Interviewer: The target is GTP-dependent dephospho-CoA kinase from Methanospirillum hungatei JF-1, possibly one domain of it: MRILPARHRQLFKEPFGTLFHSFEEVLKFLPGKTVFSVGDVVTANLLRAGRPPEVAIVDGHTMRQPYPGVNIPEYHQLLVKNPAGGLTEDLIDATQIAASRQGTVIQVEGEEDLAVVPLAMHAPLGTVILYGQPGEGVVLLSITPAMKKRAEELFTCFEEVSTPTAREVFNI

The starting design is a 79-residue minibinder: SRREALLQRLRDTYERYKAEMRDDPNWANFFEFLYERILRAAIKNAGGDVALLESYVEELEPVLLEFLEFFRAAKRREQ

Co-folded model of the target and the binder:
């Protein structure tokens, strides 16, 4: 697991990409691009605009119920848990799978916002990632070699914690 | 019951260690995630076997301490 330390919280308050004050402003940048989305609001806005993302990372209530307005039932579904303030290995692995396969929804029990970092690391060059900035608008992140390097730098800000899972402890 | 006492022992250890993280919500959140995941697996795999549950609780207490040591080390790096 990887935990965001308090000293680095400010880095993640800054937009990672270009901030737009409304979702409508980003639509002109999407034609001809692969589009990934992180967050329920931006994903719902893409679906309503008739431009479903190739990958969506969304915060569900429970594994039993998809969150309304962000459901893409025809896509491959990955179900993972991720508490606020870090990245579980399951979520990191899911971003790698989703960026490669596409046509994929990652359903997160917990918080999904930090997944933009490993998603950007794994996304194909030329991908556009959209994510919500609470109270600010929508961020458009164009995946270039420089942006992948920046995502890798942000990923190094997490404290790595390697502890046995119950499966490893009980050999199950 | 003995089962209830074992689970309370593990919870008491968890709560004691979590108290050191009171000002570090990200660490506390991930400690809770670890605790709940390992507890659920221990209960599921022990079934009704209280002796097996006891051996699992004894193996899990060091895992909780190991997480606390990661937290303590991270706090020392901030000084």
């Amino acid at each position: 697991m990887r935990i965001l330390p308090a000293r680095h919280r400010q880095l993640f308050k800054e937009p990672f990409g270009t901030l737009f004050h409304s979702f409508e402003e980003v639509l002109k940048f999407l034609p001809g691009k692969t589009v990934f989305s992180v967050g329920d609001v931006v994903t719902a806005n893409l679906l309503r605009a008739g431009r479903p993302p190739e990958v969506a990372i969304v915060d569900g209530h429970t594994m039993r119920q998809p969150y309304p307005g962000v459901n893409i039932p025809e896509y491959h579904q990955l179900l993972v848990k991720n508490p606020a303030g870090g990245l579980t290995e399951d979520l990191i692995d899911a971003t790698q799978i989703a960026a490669s396969r596409q046509g994929t929804v990652i359903q997160v029990e917990g918080e999904e916002d930090l997944a933009v970092v490993p998603l950007a690391m794994h996304a194909p060059l030329g991908t556009v990632i959209l994510y919500g900035q609470p109270g600010e608008g929508v961020v458009l992140l164009s995946i270039t070699p420089a942006m992948k390097k920046r995502a890798e730098e942000l990923f190094t800000c997490f404290e790595e914690v390697s502890t046995p899972t119950a499966r490893e402890v009980f050999n199950i | 019951s003995r089962r209830e006492a074992l689970l309370q022992r593990l919870r008491d250890t968890y709560e004691r260690y979590k108290a050191e993280m009171r000002d570090d919500p990200n660490w506390a959140n991930f400690f809770e995630f670890l605790y709940e995941r390992i507890l659920r697996a221990a209960i599921k795999n022990a079934g009704g076997d209280v002796a097996l549950l006891e051996s699992y609780v004894e193996e899990l207490e060091p895992v909780l301490l190991e997480f606390l040591e990661f937290f303590r080390a991270a706090k020392r790096r901030e000084q």

Where do they meet?

Designer: The binder's second and third helices cover a largely nonpolar site. It includes the target's Met1 and Ile3, its loop from Pro83 to Thr88, and its C-terminal stretch from Glu159 onward. Every structure and effect described here rests on a computed prediction, not a measurement.

Interviewer: What does Ser55Glu + Glu59Lys do in the binder's third helix?

Designer: Predicted affinity decreases sharply, so the start remains the running best. Originally Ser55 has no steady contact and Glu59 rests against target Val169. The mutant cannot be placed reliably on the target, so contacts offer no explanation.

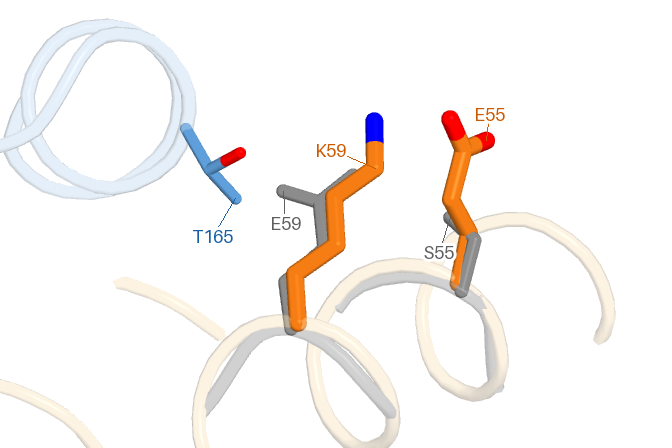
Ser55Glu + Glu59Lys near target Thr165, with the old binder overlaid on the new pose, old side chains gray, new ones orange and target residues blue. In every panel, a dashed line is a polar contact in that particular model; only those that persist from model to model count as bonds in the text.

Interviewer: And Ile38Phe + Phe70Gln?

Designer: This mutant is predicted to bind more tightly and becomes the running best. On the second helix, Ile38 only grazes the target, whereas Phe38 lies against its Pro164, Thr165, Ala166, Val169 and Phe170. On the third, Gln70 stays against target Val161 and Ser162 and adds a hydrogen bond to the latter's backbone. Either fuller nonpolar packing or the new bond could contribute.

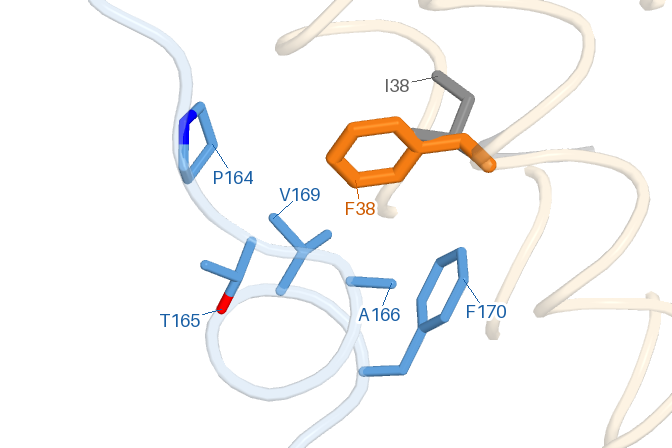
Ile38Phe with target Pro164, Thr165, Ala166, Val169 and Phe170.

Interviewer: What about adding Arg40Glu + Glu59Lys?

Designer: The modelled interaction gets slightly stronger, and both edits carry forward. Arg40, on the second helix, sits near target Lys81, so glutamate may relieve repulsion between positive charges. Lys59 lies along target Val169 and Phe170, which Glu59 only brushes in the running best. Neither edit is isolated, but Glu59Lys is evidently acceptable here, despite its result alongside Ser55Glu.

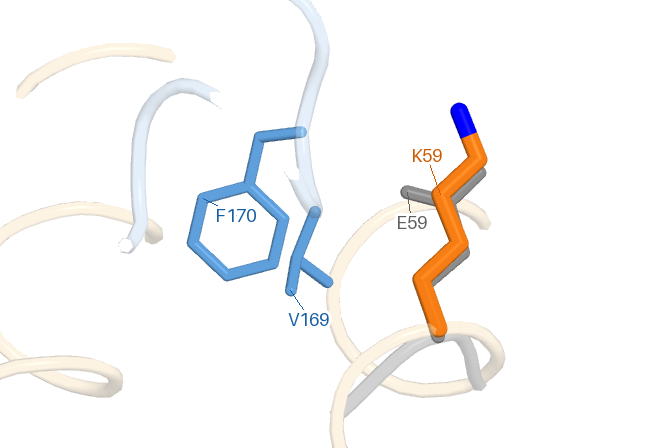
Glu59Lys with target Val169 and Phe170.

Interviewer: How does Asn45Trp + Ala74Tyr fare?

Designer: Predicted affinity is about the same, so neither is kept. Asn45 touches target Ile172, and tryptophan also reaches its Ala166, Arg167 and Phe170. Tyr74 stays against target Glu159, adding contact with its Pro5 and a hydrogen bond to its Ala6 backbone. Losses elsewhere, including the salt bridge from binder Arg37 to target Asp90, may offset these gains.

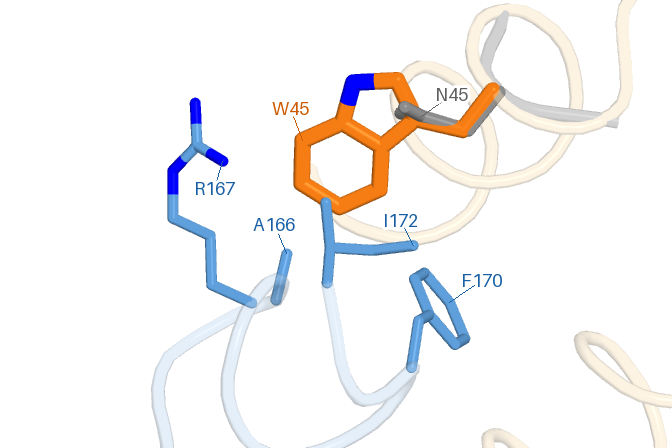
Asn45Trp with target Ala166, Arg167, Phe170 and Ile172.

Interviewer: What happens with Phe33Tyr + Tyr56Met?

Designer: It is predicted to bind about as well, and the running best stands. Either ring at binder position 33 meets target Met1, Lys81, Pro83 and Thr88, while methionine takes over tyrosine's contact with target Phe170. The replacements seem to do the same jobs.

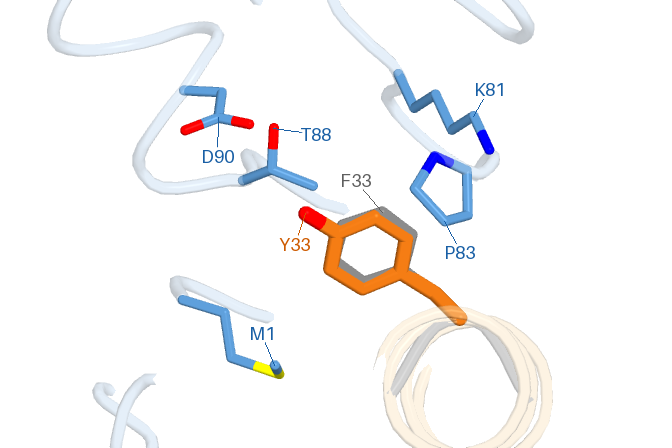
Phe33Tyr with target Met1, Lys81, Pro83, Thr88 and Asp90.

Interviewer: And Asn29Val + Phe30His, in the second helix?

Designer: That is a poorer predicted binder, and it is dropped. Val29 touches target Pro83 but loses asparagine's hydrogen bond to the target's Ala84 backbone. His30 bonds to that backbone instead, yet gives up phenylalanine's contacts with target Leu87 and Thr88. A smaller, more polar ring may suit this patch less, though either edit could be responsible.

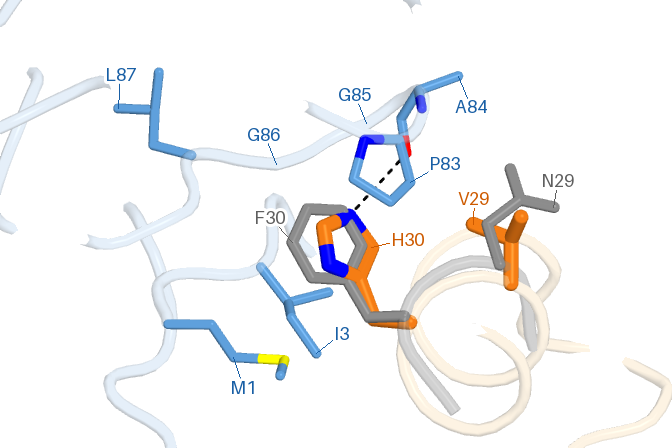
Asn29Val + Phe30His with target Met1, Ile3 and Pro83 through Leu87.

Interviewer: What does Arg37Gln do?

Designer: The modelled interaction holds steady, and the edit is not retained. A salt bridge with target Asp90 gives way to a hydrogen bond with target Lys81, suggesting that the bridge is replaceable.

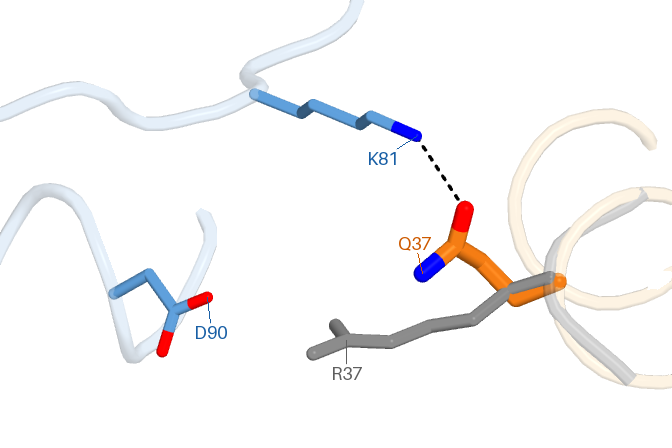
Arg37Gln with target Lys81 and Asp90.

Interviewer: What about Phe33Tyr alone?

Designer: Predicted affinity hardly moves, so Phe33 stays. Both rings cover the same target residues, and the added hydroxyl appears to bring neither benefit nor cost.

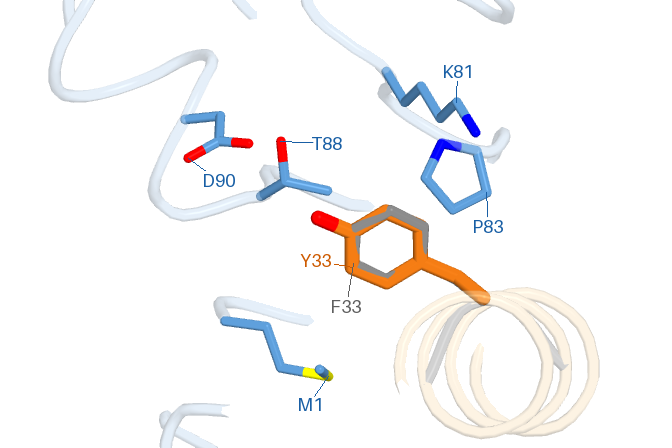
Phe33Tyr alone, with target Met1, Lys81, Pro83, Thr88 and Asp90.

Interviewer: And Leu60Val, in the third helix?

Designer: It is a comparable predicted binder and is set aside. The shorter valine still reaches target Phe170, although binder Phe38, Ala41 and Lys59 lose touch with that ring. Packing there seems to have some latitude.

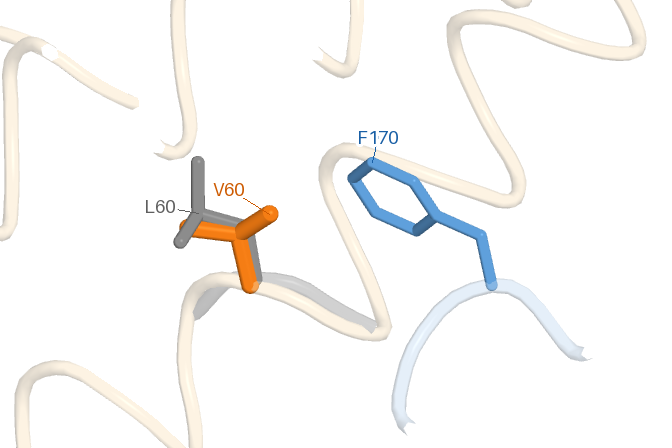
Leu60Val with target Phe170.

Interviewer: How about Tyr56Leu + Leu60Thr?

Designer: Predicted binding is essentially unchanged, as is the running best. Leu56 preserves tyrosine's contact with target Phe170, while Thr60 only skims the ring that Leu60 rests on. Binder Glu40 gains a salt bridge with target Lys81, perhaps balancing some packing lost elsewhere.

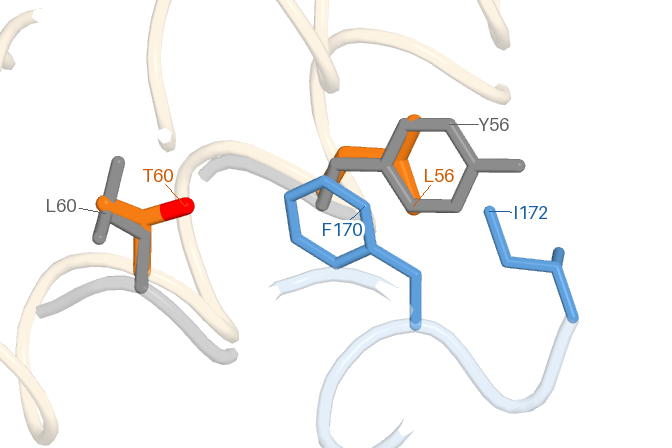
Tyr56Leu + Leu60Thr with target Phe170 and Ile172.

Interviewer: And Asn45His + Tyr56Leu?

Designer: This mutant is predicted to bind similarly and is not adopted. His45 meets target Ile172 and Leu56 meets target Phe170, just as the residues they replace do.

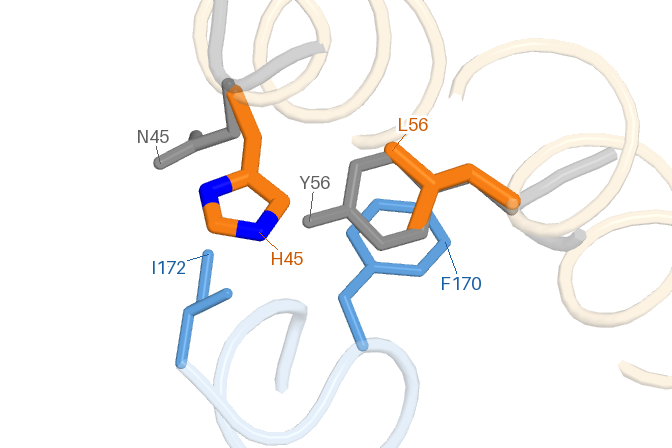
Asn45His + Tyr56Leu with target Phe170 and Ile172.

Interviewer: What comes of Phe30Trp + Tyr56Val?

Designer: It is predicted to bind far more weakly and is discarded. Trp30 keeps phenylalanine's partners, adding target Gly85 and a hydrogen bond to the target's Ala84 backbone. Val56 still touches target Phe170. However, binder Phe33 loses target Met1 and Lys81, and binder Arg37 leaves target Asp90 to sit near the like-charged Lys81. The bulkier ring may unsettle its neighbours, but valine, which favors helices less, could also contribute.

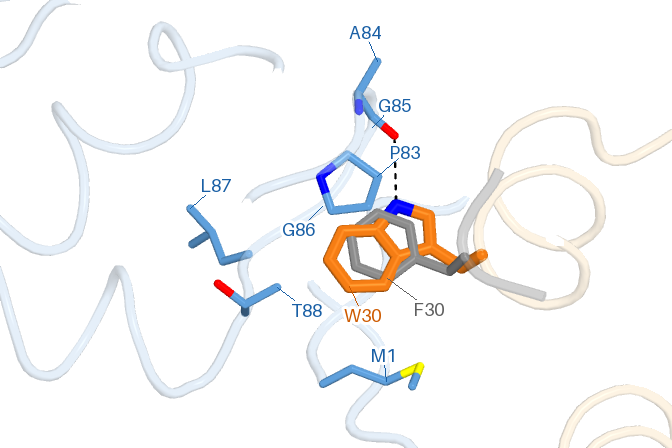
Phe30Trp with target Met1 and Pro83 through Thr88.

Interviewer: What about Phe38Leu + Lys59Val?

Designer: The modelled interaction is about as strong, so neither edit carries forward. Val59 keeps lysine's contacts with target Val169 and Phe170, while Leu38 retains only target Ala166 from the ring's broad footprint. The contacts do not explain why this costs so little, which cautions against crediting Phe38 alone for the earlier gain.

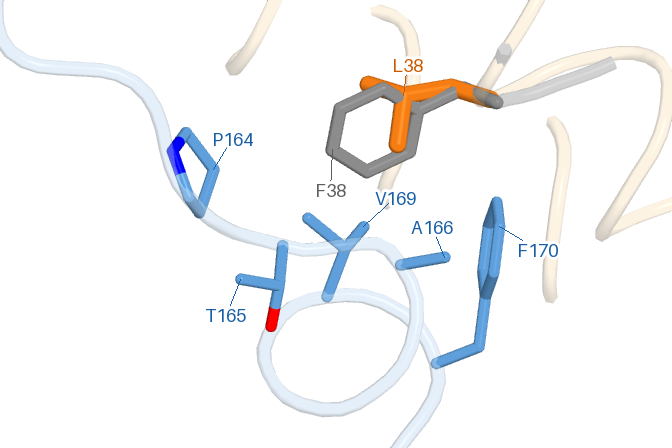
Phe38Leu with target Pro164, Thr165, Ala166, Val169 and Phe170.

Interviewer: And Leu60Thr alone?

Designer: Predicted affinity increases slightly, making this the running best. Leucine sits against target Phe170, whereas the smaller, more polar threonine scarcely reaches it. No new contact accounts for the gain.

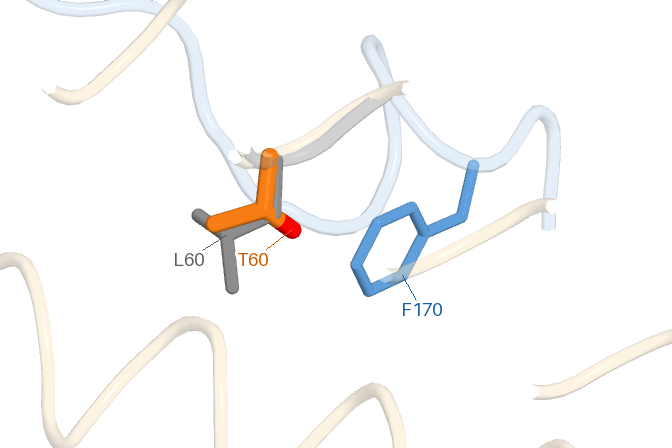
Leu60Thr with target Phe170.

Interviewer: What does Asn26Leu + Asn45Trp do?

Designer: Predicted affinity stays roughly level, and both edits are left out. Leu26 remains against target Gly85 but trades a hydrogen bond to the target's Leu4 backbone for contact with its Arg9. Trp45 again spreads from target Ile172 onto the nearby helix. Losses elsewhere, including binder Glu78's salt bridge with target Arg7, may cancel any benefit.

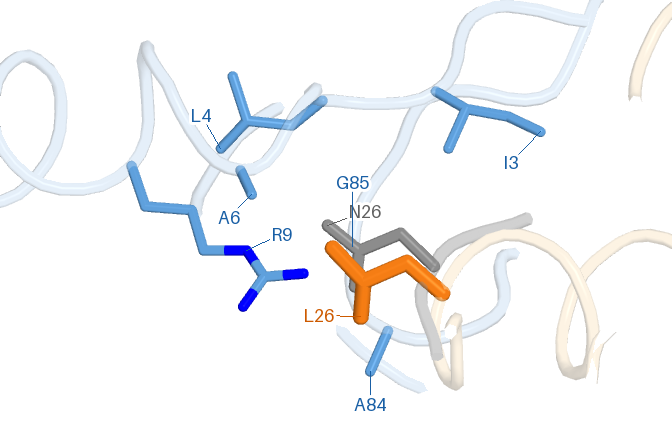
Asn26Leu with target Ile3, Leu4, Ala6, Arg9, Ala84 and Gly85.

Interviewer: Which design ranks best overall?

Designer: The one carrying Ile38Phe + Arg40Glu + Glu59Lys + Leu60Thr + Phe70Gln. Its interface is modelled with confidence, and it is predicted to bind far better than the start. Its sequence is: SRREALLQRLRDTYERYKAEMRDDPNWANFFEFLYERFLEAAIKNAGGDVALLESYVEKTEPVLLEFLEQFRAAKRREQ

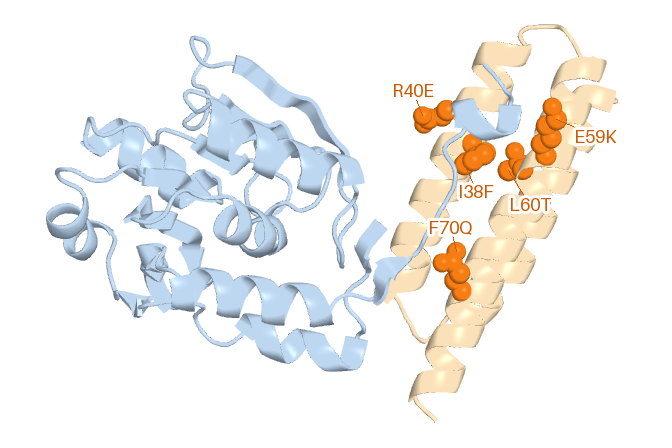
The whole final complex, with the target pale blue, the binder pale orange and side chains that differ from the start as orange spheres.

Interviewer: So what does this target want from a binder?

Designer: The predictions favor an aromatic core, with binder Trp27, Phe30, Phe33 and Phe67 covering target Met1, Ile3, Val161 and the loop around Pro83. Position 33 accepts tyrosine, while 27 and 67 are untested. Around that core, binder Asn26, Asn29 and Gln70 hydrogen-bond to the target's backbone, and binder Arg77 and Glu78 pair with target Glu159 and Arg7.

They also favor binder Phe38 together with Gln70, though leucine at 38 is tolerated alongside Val59. Smaller preferences are for Glu40 together with Lys59, and for threonine at 60. Binder position 56 accepts tyrosine, methionine or leucine against target Phe170, and extra bulk at 45 and 74 brings no evident gain.

The predictions argue against Ser55Glu + Glu59Lys in the starting design, and against histidine or tryptophan at binder position 30, bearing in mind that each of those rings appears only alongside another edit.